Residue replacements in a minibinder against ribosomal protein bS16

Target, small ribosomal subunit protein bS16 from Chloroflexus aggregans: MVKIRLRRTGKTKQPSYRIVVADSRSPRDGKFIETIGYYLPTRQPKVLEVNADRARYWLGVGAQPTDVVVKLLKRVNILDEQGKVVAES

Starting minibinder, 94 residues: SMSLDELRRRVEDKVAELGRAPPGEKERVVNEIANLARRALFQLKNADQARRLKRLMRRAYGHIPDKQKELKKRIDKFILVLDAIIQAFIAANQ

Co-folded model of the target and the binder:
């Protein structure tokens, strides 16, 4: 199963994440297929950047976002309030 | 799809074009730079690559007349995002 999840890239006290696509059997911080975003909540400016085209592709082929990623994808209008992919027109 | 090296080279070429562009053409060239730079953003693997992209964006900033404030703001906002990403890469290596 393919998941869309946060991969930690910073130290414990200053969390920094990549939003990655990975096989669900891979360790959280192990191998991944693709980086599709950055989530740096403690930086100024706060960073939430998502590659919308790649996110829509992986969601369309059945990749399962974690609950945290769902919230982030809603914030950038890739998912609607029901968790459905927003059409790109 | 283009590699990071190809994207960086194309950004550099467009930044040079921006320097030569008359004021009426600056927005078009900035739009092309922003598109290429955003694509490069998702391929960065370390702070050095991010710093190289930041240097190109600083050169772009310098080619925009002060009276085109919204174009300067667009570039400056991207530089601020790159600064945050650079600090995240540095922290990951500590």
């Amino acid at each position: 199963m393919v998941k869309i999840r946060l991969r930690r890239t910073g130290k414990t006290k200053q969390p920094s994440y990549r939003i990655v696509v990975a096989d669900s059997r891979s360790p959280r911080d192990g191998k991944f297929i693709e980086t599709i975003g950055y989530y740096l909540p403690t930086r100024q400016p706060k960073v939430l950047e998502v590659n919308a085209d790649r996110a829509r592709y992986w969601l369309g082929v059945g990749a399962q976002p974690t609950d945290v990623v769902v919230k982030l994808l809603k914030r950038v209008n890739i998912l609607d309030e029901q968790g459905k992919v927003v059409a790109e027109s | 799809s283009m590699s990071l090296d190809e994207l960086r080279r194309r950004v550099e070429d467009k930044v040079a074009e921006l320097g030569r562009a008359p004021p009426g053409e600056k927005e078009r060239v900035v739009n092309e730079i922003a598109n290429l730079a955003r694509r490069a953003l998702f391929q960065l693997k370390n702070a050095d690559q991010a710093r190289r992209l930041k240097r190109l964006m600083r050169r772009a900033y310098g080619h925009i007349p002060d009276k085109q404030k919204e174009l300067k703001k667009r570039i400056d906002k991207f530089i601020l995002v790159l600064d945050a990403i650079i600090q995240a890469f540095i922290a990951a290596n500590q």

The site lay on the target's strands around Tyr38 and Glu49, flanked by one loop bearing Thr9 and another bearing Arg43 and Pro45. The binder met it with helix 2, which held positions 38 to 42, and helix 4, which held positions 73 to 92. All structures and effects described here were predicted and assessed at the interface by computation, not measured. Each candidate was made from and compared with the baseline, the best design up to that point.

The first candidate combined L41I and A92V. Binder Leu41 had made a backbone hydrogen bond to target Tyr38, and binder Ala92 had rested against target Thr9. The predicted effect was strongly negative, and no reliable pose emerged. Both new side chains branch close to the backbone, which may suit these helices poorly, but their effects could not be separated.

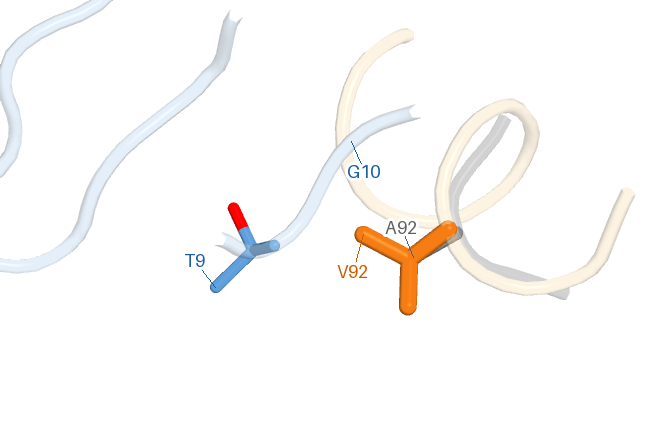
A92V laid onto the baseline pose near target Thr9 and Gly10, with the old side chain gray, the new one orange and target residues blue. Here and below, any dashes link polar atoms that lie close in one sampled model; the text goes by what most predictions agree on, which may be fewer bonds.

Next came K73D and A88Q. Binder Lys73 had lacked a steady partner, while Ala88 had touched target Leu40. This candidate was predicted to bind better and became the baseline. In a shifted pose, Asp73 met target Pro45, and Gln88 hydrogen-bonded to target Thr9 and touched Arg18. Helix 2 lost its hydrogen bonds to target Tyr38 and Val50, while binder Leu41, Asp76 and Phe78 gained contacts. The longer polar side chain at 88 plausibly helped, although neither replacement was isolated.

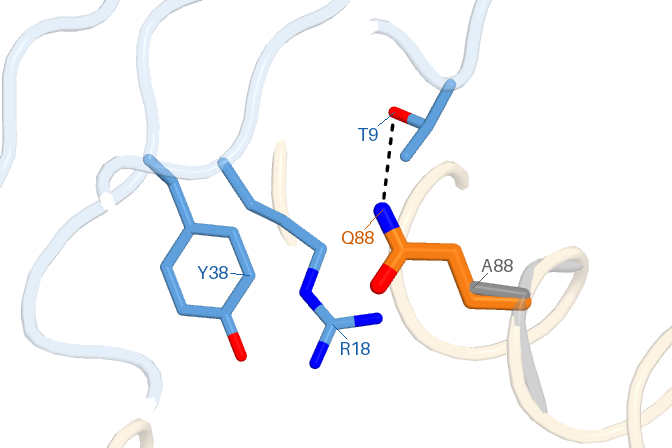
A88Q beside target Thr9, Arg18 and Tyr38, with the old binder laid onto the new pose.

L41V shortened the leucine that now lay against target Glu49. Predicted binding was far worse, and the binder could not be placed with confidence. Valine probably lacked leucine's reach or fitted the helix less well.

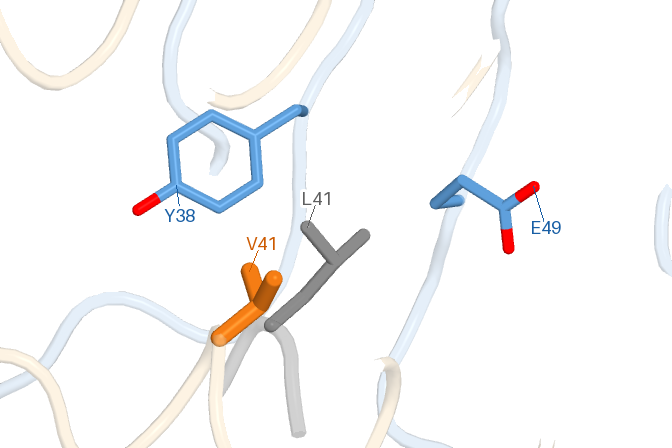
L41V with target Tyr38 and Glu49.

Binder Leu80, in contact with target Arg43, Pro45 and Val47, was changed by L80S. The replacement had a large negative predicted effect and left no dependable pose. A small polar serine would presumably leave this largely nonpolar patch uncovered.

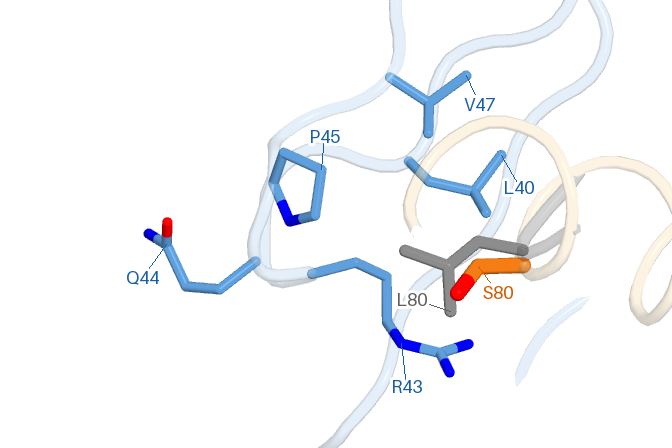
L80S laid onto the baseline pose near target Arg43, Pro45 and Val47.

K77R and L80M altered the same leucine together with binder Lys77, which had lain against target Pro45 and Val47. The pair was predicted to bind far worse. No convincing complex formed despite the preserved charge and hydrophobicity, suggesting that shape mattered at one or both positions.

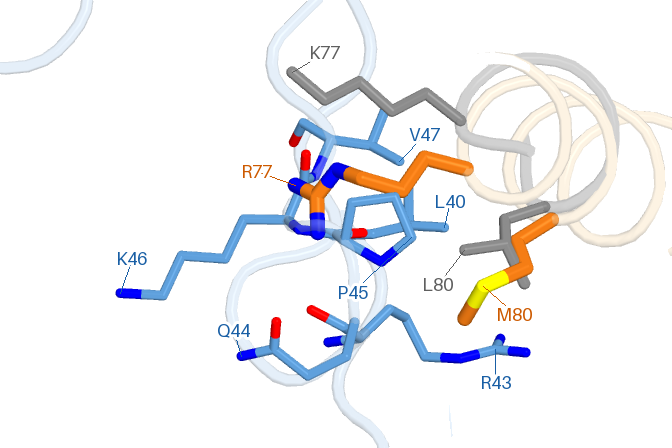
L80M and K77R laid onto the baseline pose near target Arg43, Pro45 and Val47.

In the candidate carrying D73H and I85G, the outgoing residues had touched target Pro45 and Tyr38, respectively. The predicted effect was sharply negative, with the pose uncertain. Glycine removes a side chain and tends to loosen helices, making it a plausible cause, though histidine may have contributed.

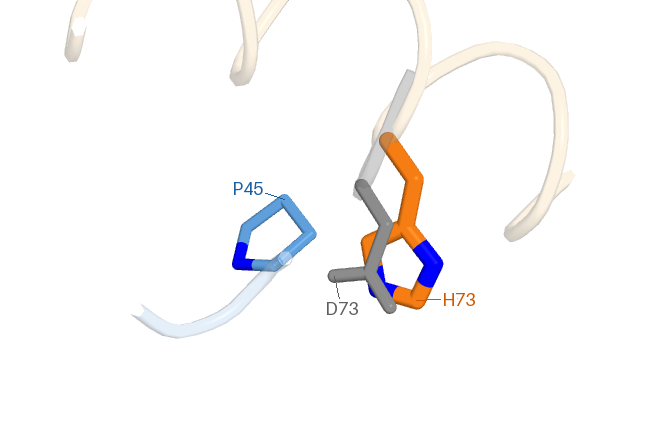
D73H with target Pro45.

Q88E put an acid in place of the glutamine that contacted target Thr9 and Arg18. This candidate was predicted to bind far better and became the baseline. Glu88 kept the hydrogen bond to Thr9 and formed a salt bridge with Arg18, while binder Leu80 lost contact with target Arg43. Because glutamate and glutamine have nearly the same shape, the new charge pair was the likely source of the gain.

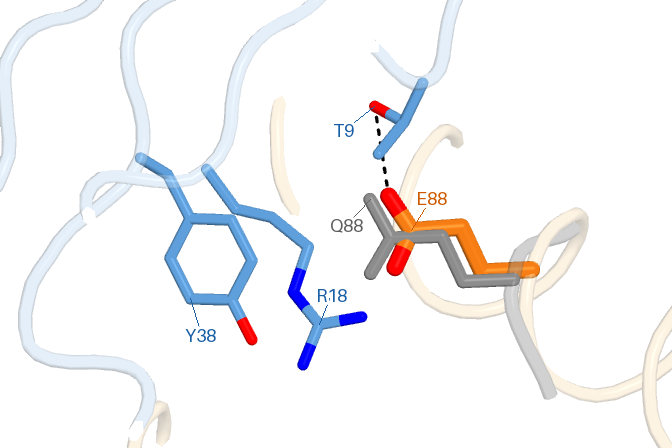
Q88E with target Thr9, Arg18 and Tyr38.

F42L was then paired with D73L. Binder Phe42 had spread across target Ile36, Gly37, Tyr38, Val50 and Asn51, and binder Asp73 had touched target Pro45. Predicted binding became far worse, without a trustworthy pose. Leucine probably could not cover the strands as the broad aromatic ring had, although the two replacements were not tested separately.

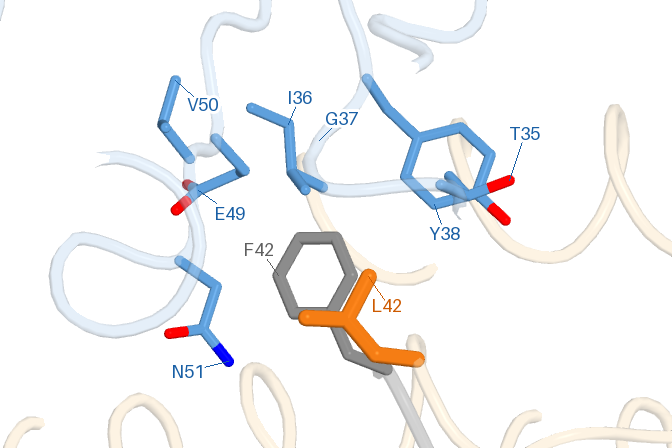
F42L among target Ile36, Gly37, Tyr38, Val50 and Asn51.

R38T and F78A changed two binder residues beside target Glu49: Arg38 had formed a salt bridge with it, and Phe78 had leaned against it. The predicted effect was negative. Thr38 made a hydrogen bond to Glu49, Ala78 had no steady contact, and binder Leu41 also lost touch with Glu49. Reduced charge pairing and packing there apparently outweighed a restored contact between binder Leu80 and target Arg43.

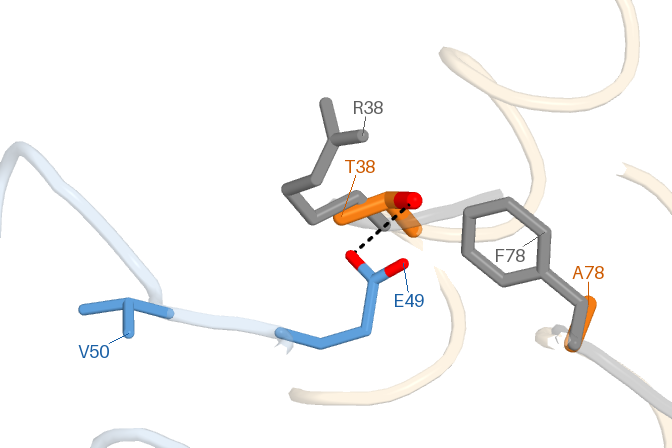
R38T and F78A with target Glu49 and Val50.

D73M exchanged the aspartate beside target Pro45 for a nonpolar residue. Predicted binding was essentially unchanged, and the baseline kept Asp73. Methionine touched the same proline, which suggested that this contact did not require a negative charge.

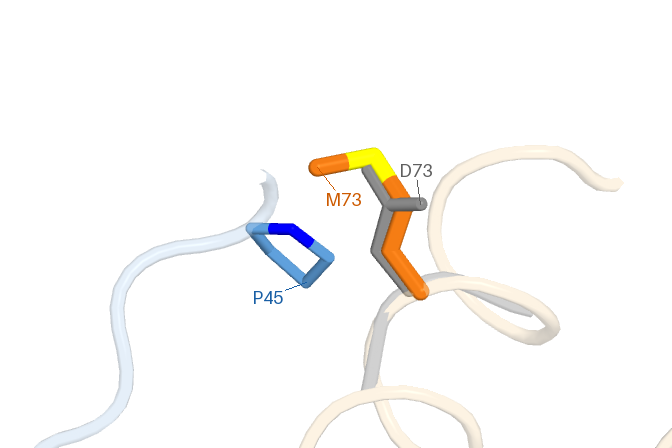
D73M with target Pro45.

E88K reversed the charge of the glutamate linked to target Thr9 and Arg18. A strongly negative effect was predicted, and no pose could be assigned reliably. Lysine would forfeit the salt bridge and probably be repelled by Arg18.

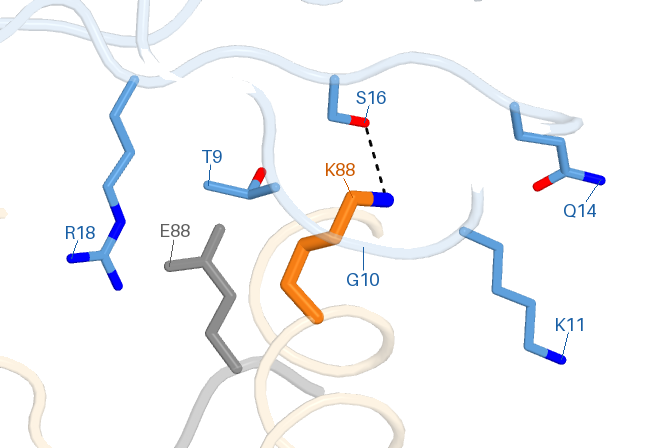
E88K with target Thr9, Lys11, Ser16 and Arg18.

With I85W, a large ring replaced the isoleucine resting on target Tyr38. The predicted effect was about neutral, so the replacement was not kept. Trp85 retained that contact and added a hydrogen bond to Tyr38. Binder Glu88 gained a salt bridge with target Arg7 but lost its hydrogen bond to Thr9, and binder Leu41 parted from target Glu49. The gains and losses may have cancelled.

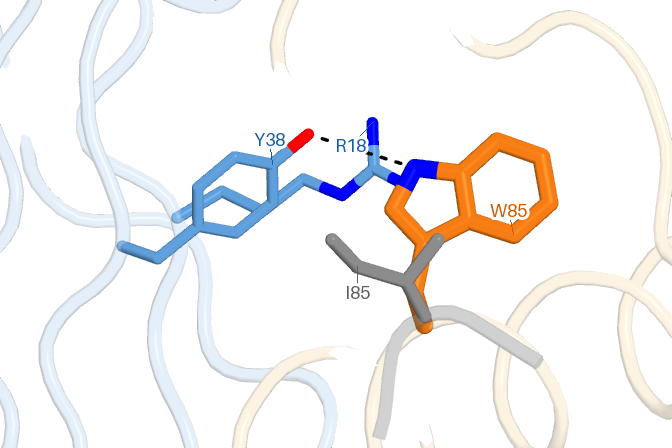
I85W with target Arg18 and Tyr38.

V81T introduced a hydroxyl where valine had touched target Tyr38 and Val47. The candidate was predicted to bind about as well as the baseline, which stayed in place. Thr81 kept only the Tyr38 contact, its similar shape apparently being sufficient.

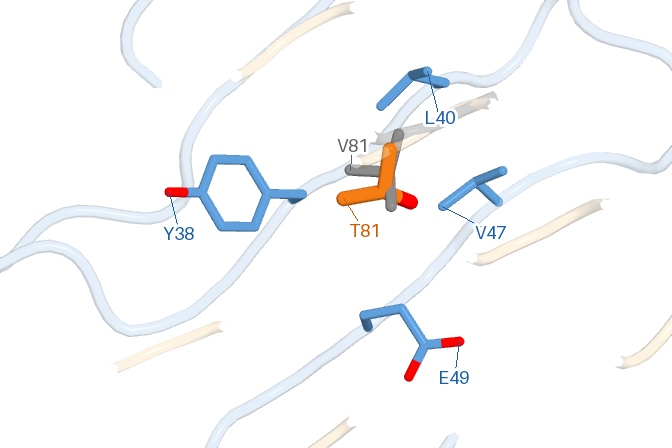
V81T with target Tyr38, Leu40, Val47 and Glu49.

L41Y enlarged the binder residue adjoining target Glu49. Its predicted effect was strongly negative, and the binder's placement became uncertain. The ring may have been too bulky, which, taken with the valine result, pointed to a narrow preference for leucine's size and shape.

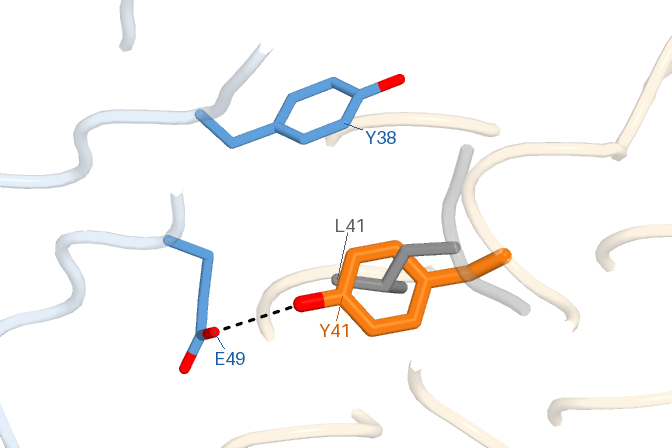
L41Y with target Tyr38 and Glu49.

K77R appeared again, now with V81P. The lysine had contacted target Pro45 and Val47, and the valine target Tyr38 and Val47. Far worse binding was predicted, with no credible pose. Proline probably disrupted helix 4, but arginine could also have been responsible, since both candidates containing it fared poorly.

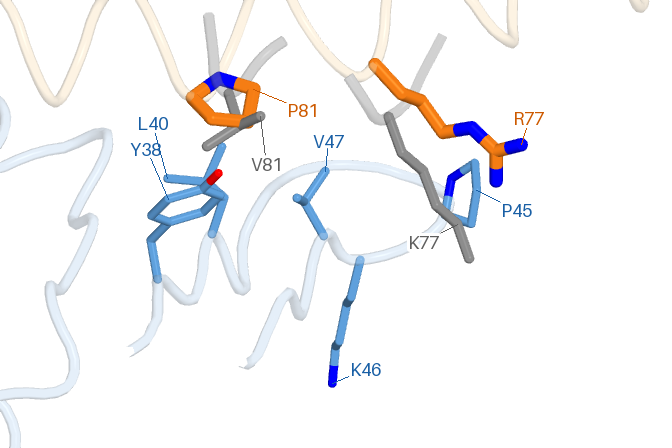
V81P and K77R with target Tyr38, Pro45 and Val47.

D73I and E88L replaced two acids, the first beside target Pro45 and the second bonded to target Thr9 and Arg18. Together they had a large negative predicted effect. Ile73 made no steady contact, and Leu88 touched target Thr9, Ser16 and Leu40 without either polar bond. The pose shifted, restoring some starting contacts of helix 2 while binder Asp76 and Lys77 lost theirs. Given the tolerance for methionine at 73, losing Glu88 was the likelier cause.

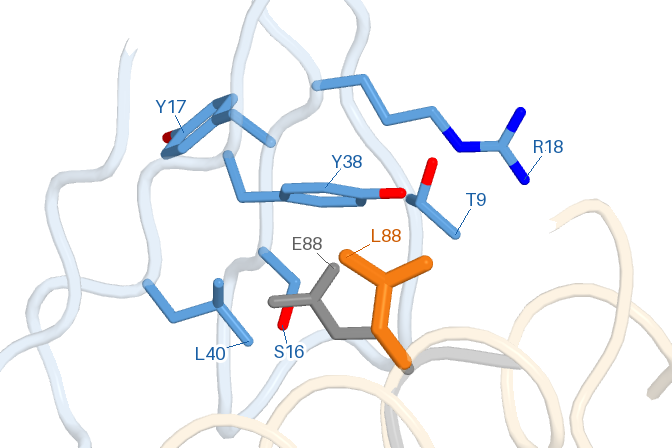
E88L near target Thr9, Ser16, Arg18 and Leu40, with the old binder laid onto the new pose.

L41M and F42Q changed neighbours on helix 2, the leucine at target Glu49 and the phenylalanine covering the strands around target Gly37. This candidate was predicted to bind far worse. Neither new residue held a steady contact, and binder Arg38 and Phe78 both lost target Glu49. That side of the interface seemed to depend on one or both of the original hydrophobic residues.

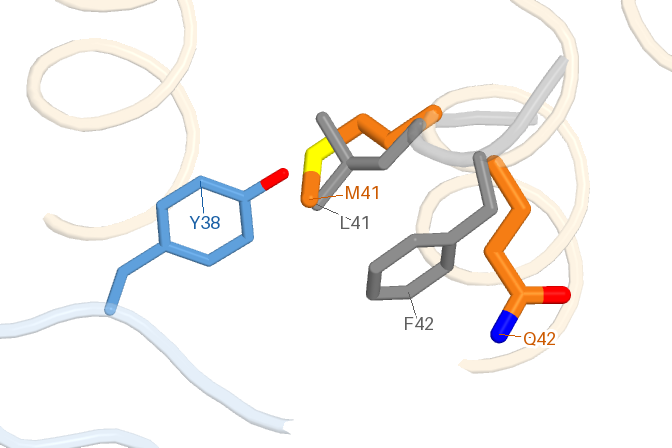
F42Q and L41M near target Tyr38, with the old binder laid onto the new pose.

D76L replaced another aspartate lying against target Pro45. The predicted effect was positive, and the candidate became the baseline. Leu76 kept the proline contact, while binder Leu80 gave it up. A hydrocarbon side chain probably matched the nonpolar proline ring better than a carboxylate, which is costly to shield from water.

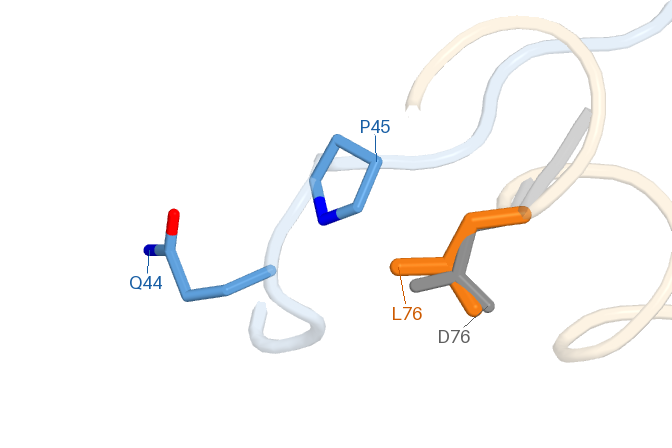
D76L with target Gln44 and Pro45.

F78K was combined with A84F. Binder Phe78 had rested on target Glu49, whereas Ala84 had only grazed target Leu40. Better binding was predicted, and both replacements entered the baseline. Lys78 stayed against Glu49 and added a salt bridge to it, Phe84 reached target Thr9, Ser16, Tyr38 and Leu40, and binder Val81 also met Leu40. Charge pairing and the filling of open space could each have helped, but their shares were unresolved.

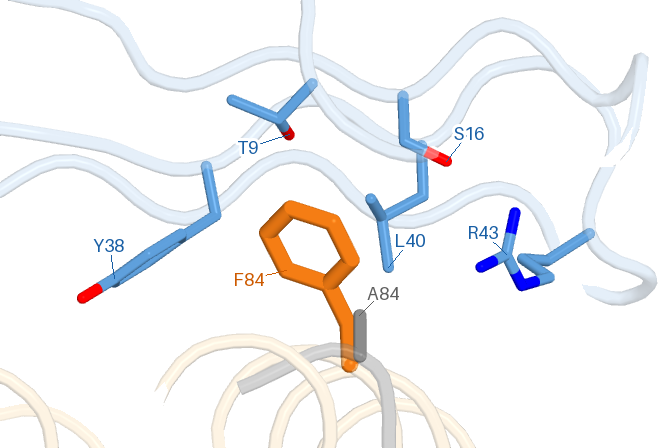
A84F with target Thr9, Ser16, Tyr38 and Leu40.

The best design overall carried K73D, D76L, F78K, A84F and A88E relative to the start. It had a confidently modelled interface and was predicted to bind far better than the starting minibinder.

Final sequence: SMSLDELRRRVEDKVAELGRAPPGEKERVVNEIANLARRALFQLKNADQARRLKRLMRRAYGHIPDKQKELKDRILKKILVLDFIIQEFIAANQ

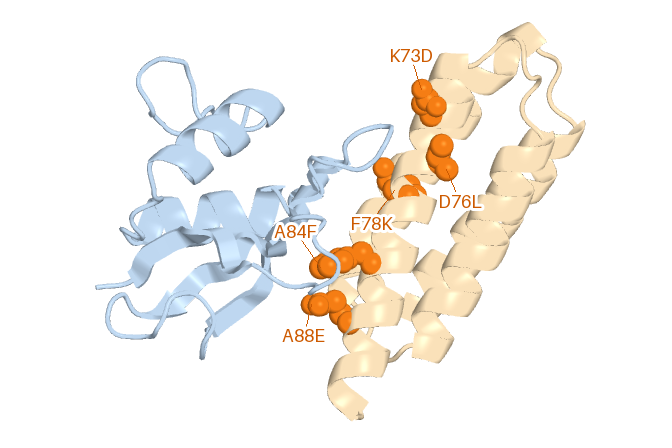
The final complex, with the target pale blue, the binder pale orange and side chains that differ from the start as orange spheres.

For this target, the predictions favored an interface carried by helix 4 and supported by Leu41 and Phe42 on helix 2. The clearest preference was for glutamate at binder position 88, facing target Thr9 and Arg18. Leucines at binder positions 76 and 80 suited target Pro45 and Val47, with binder Lys77 alongside. An aromatic ring at 84, near target Tyr38 and Leu40, and a lysine at 78, opposite target Glu49, were favored as a pair. There was more latitude at 73, 81 and 85, which accepted methionine, threonine and tryptophan, respectively.

The predictions argued against a positive charge at 88, a small polar residue at 80, and valine or tyrosine at 41. Less directly, because the evidence came from paired replacements, they also disfavored removing the ring at 42, shortening both 38 and 78, and placing arginine at 77, leucine at 88, or glycine or proline within helix 4.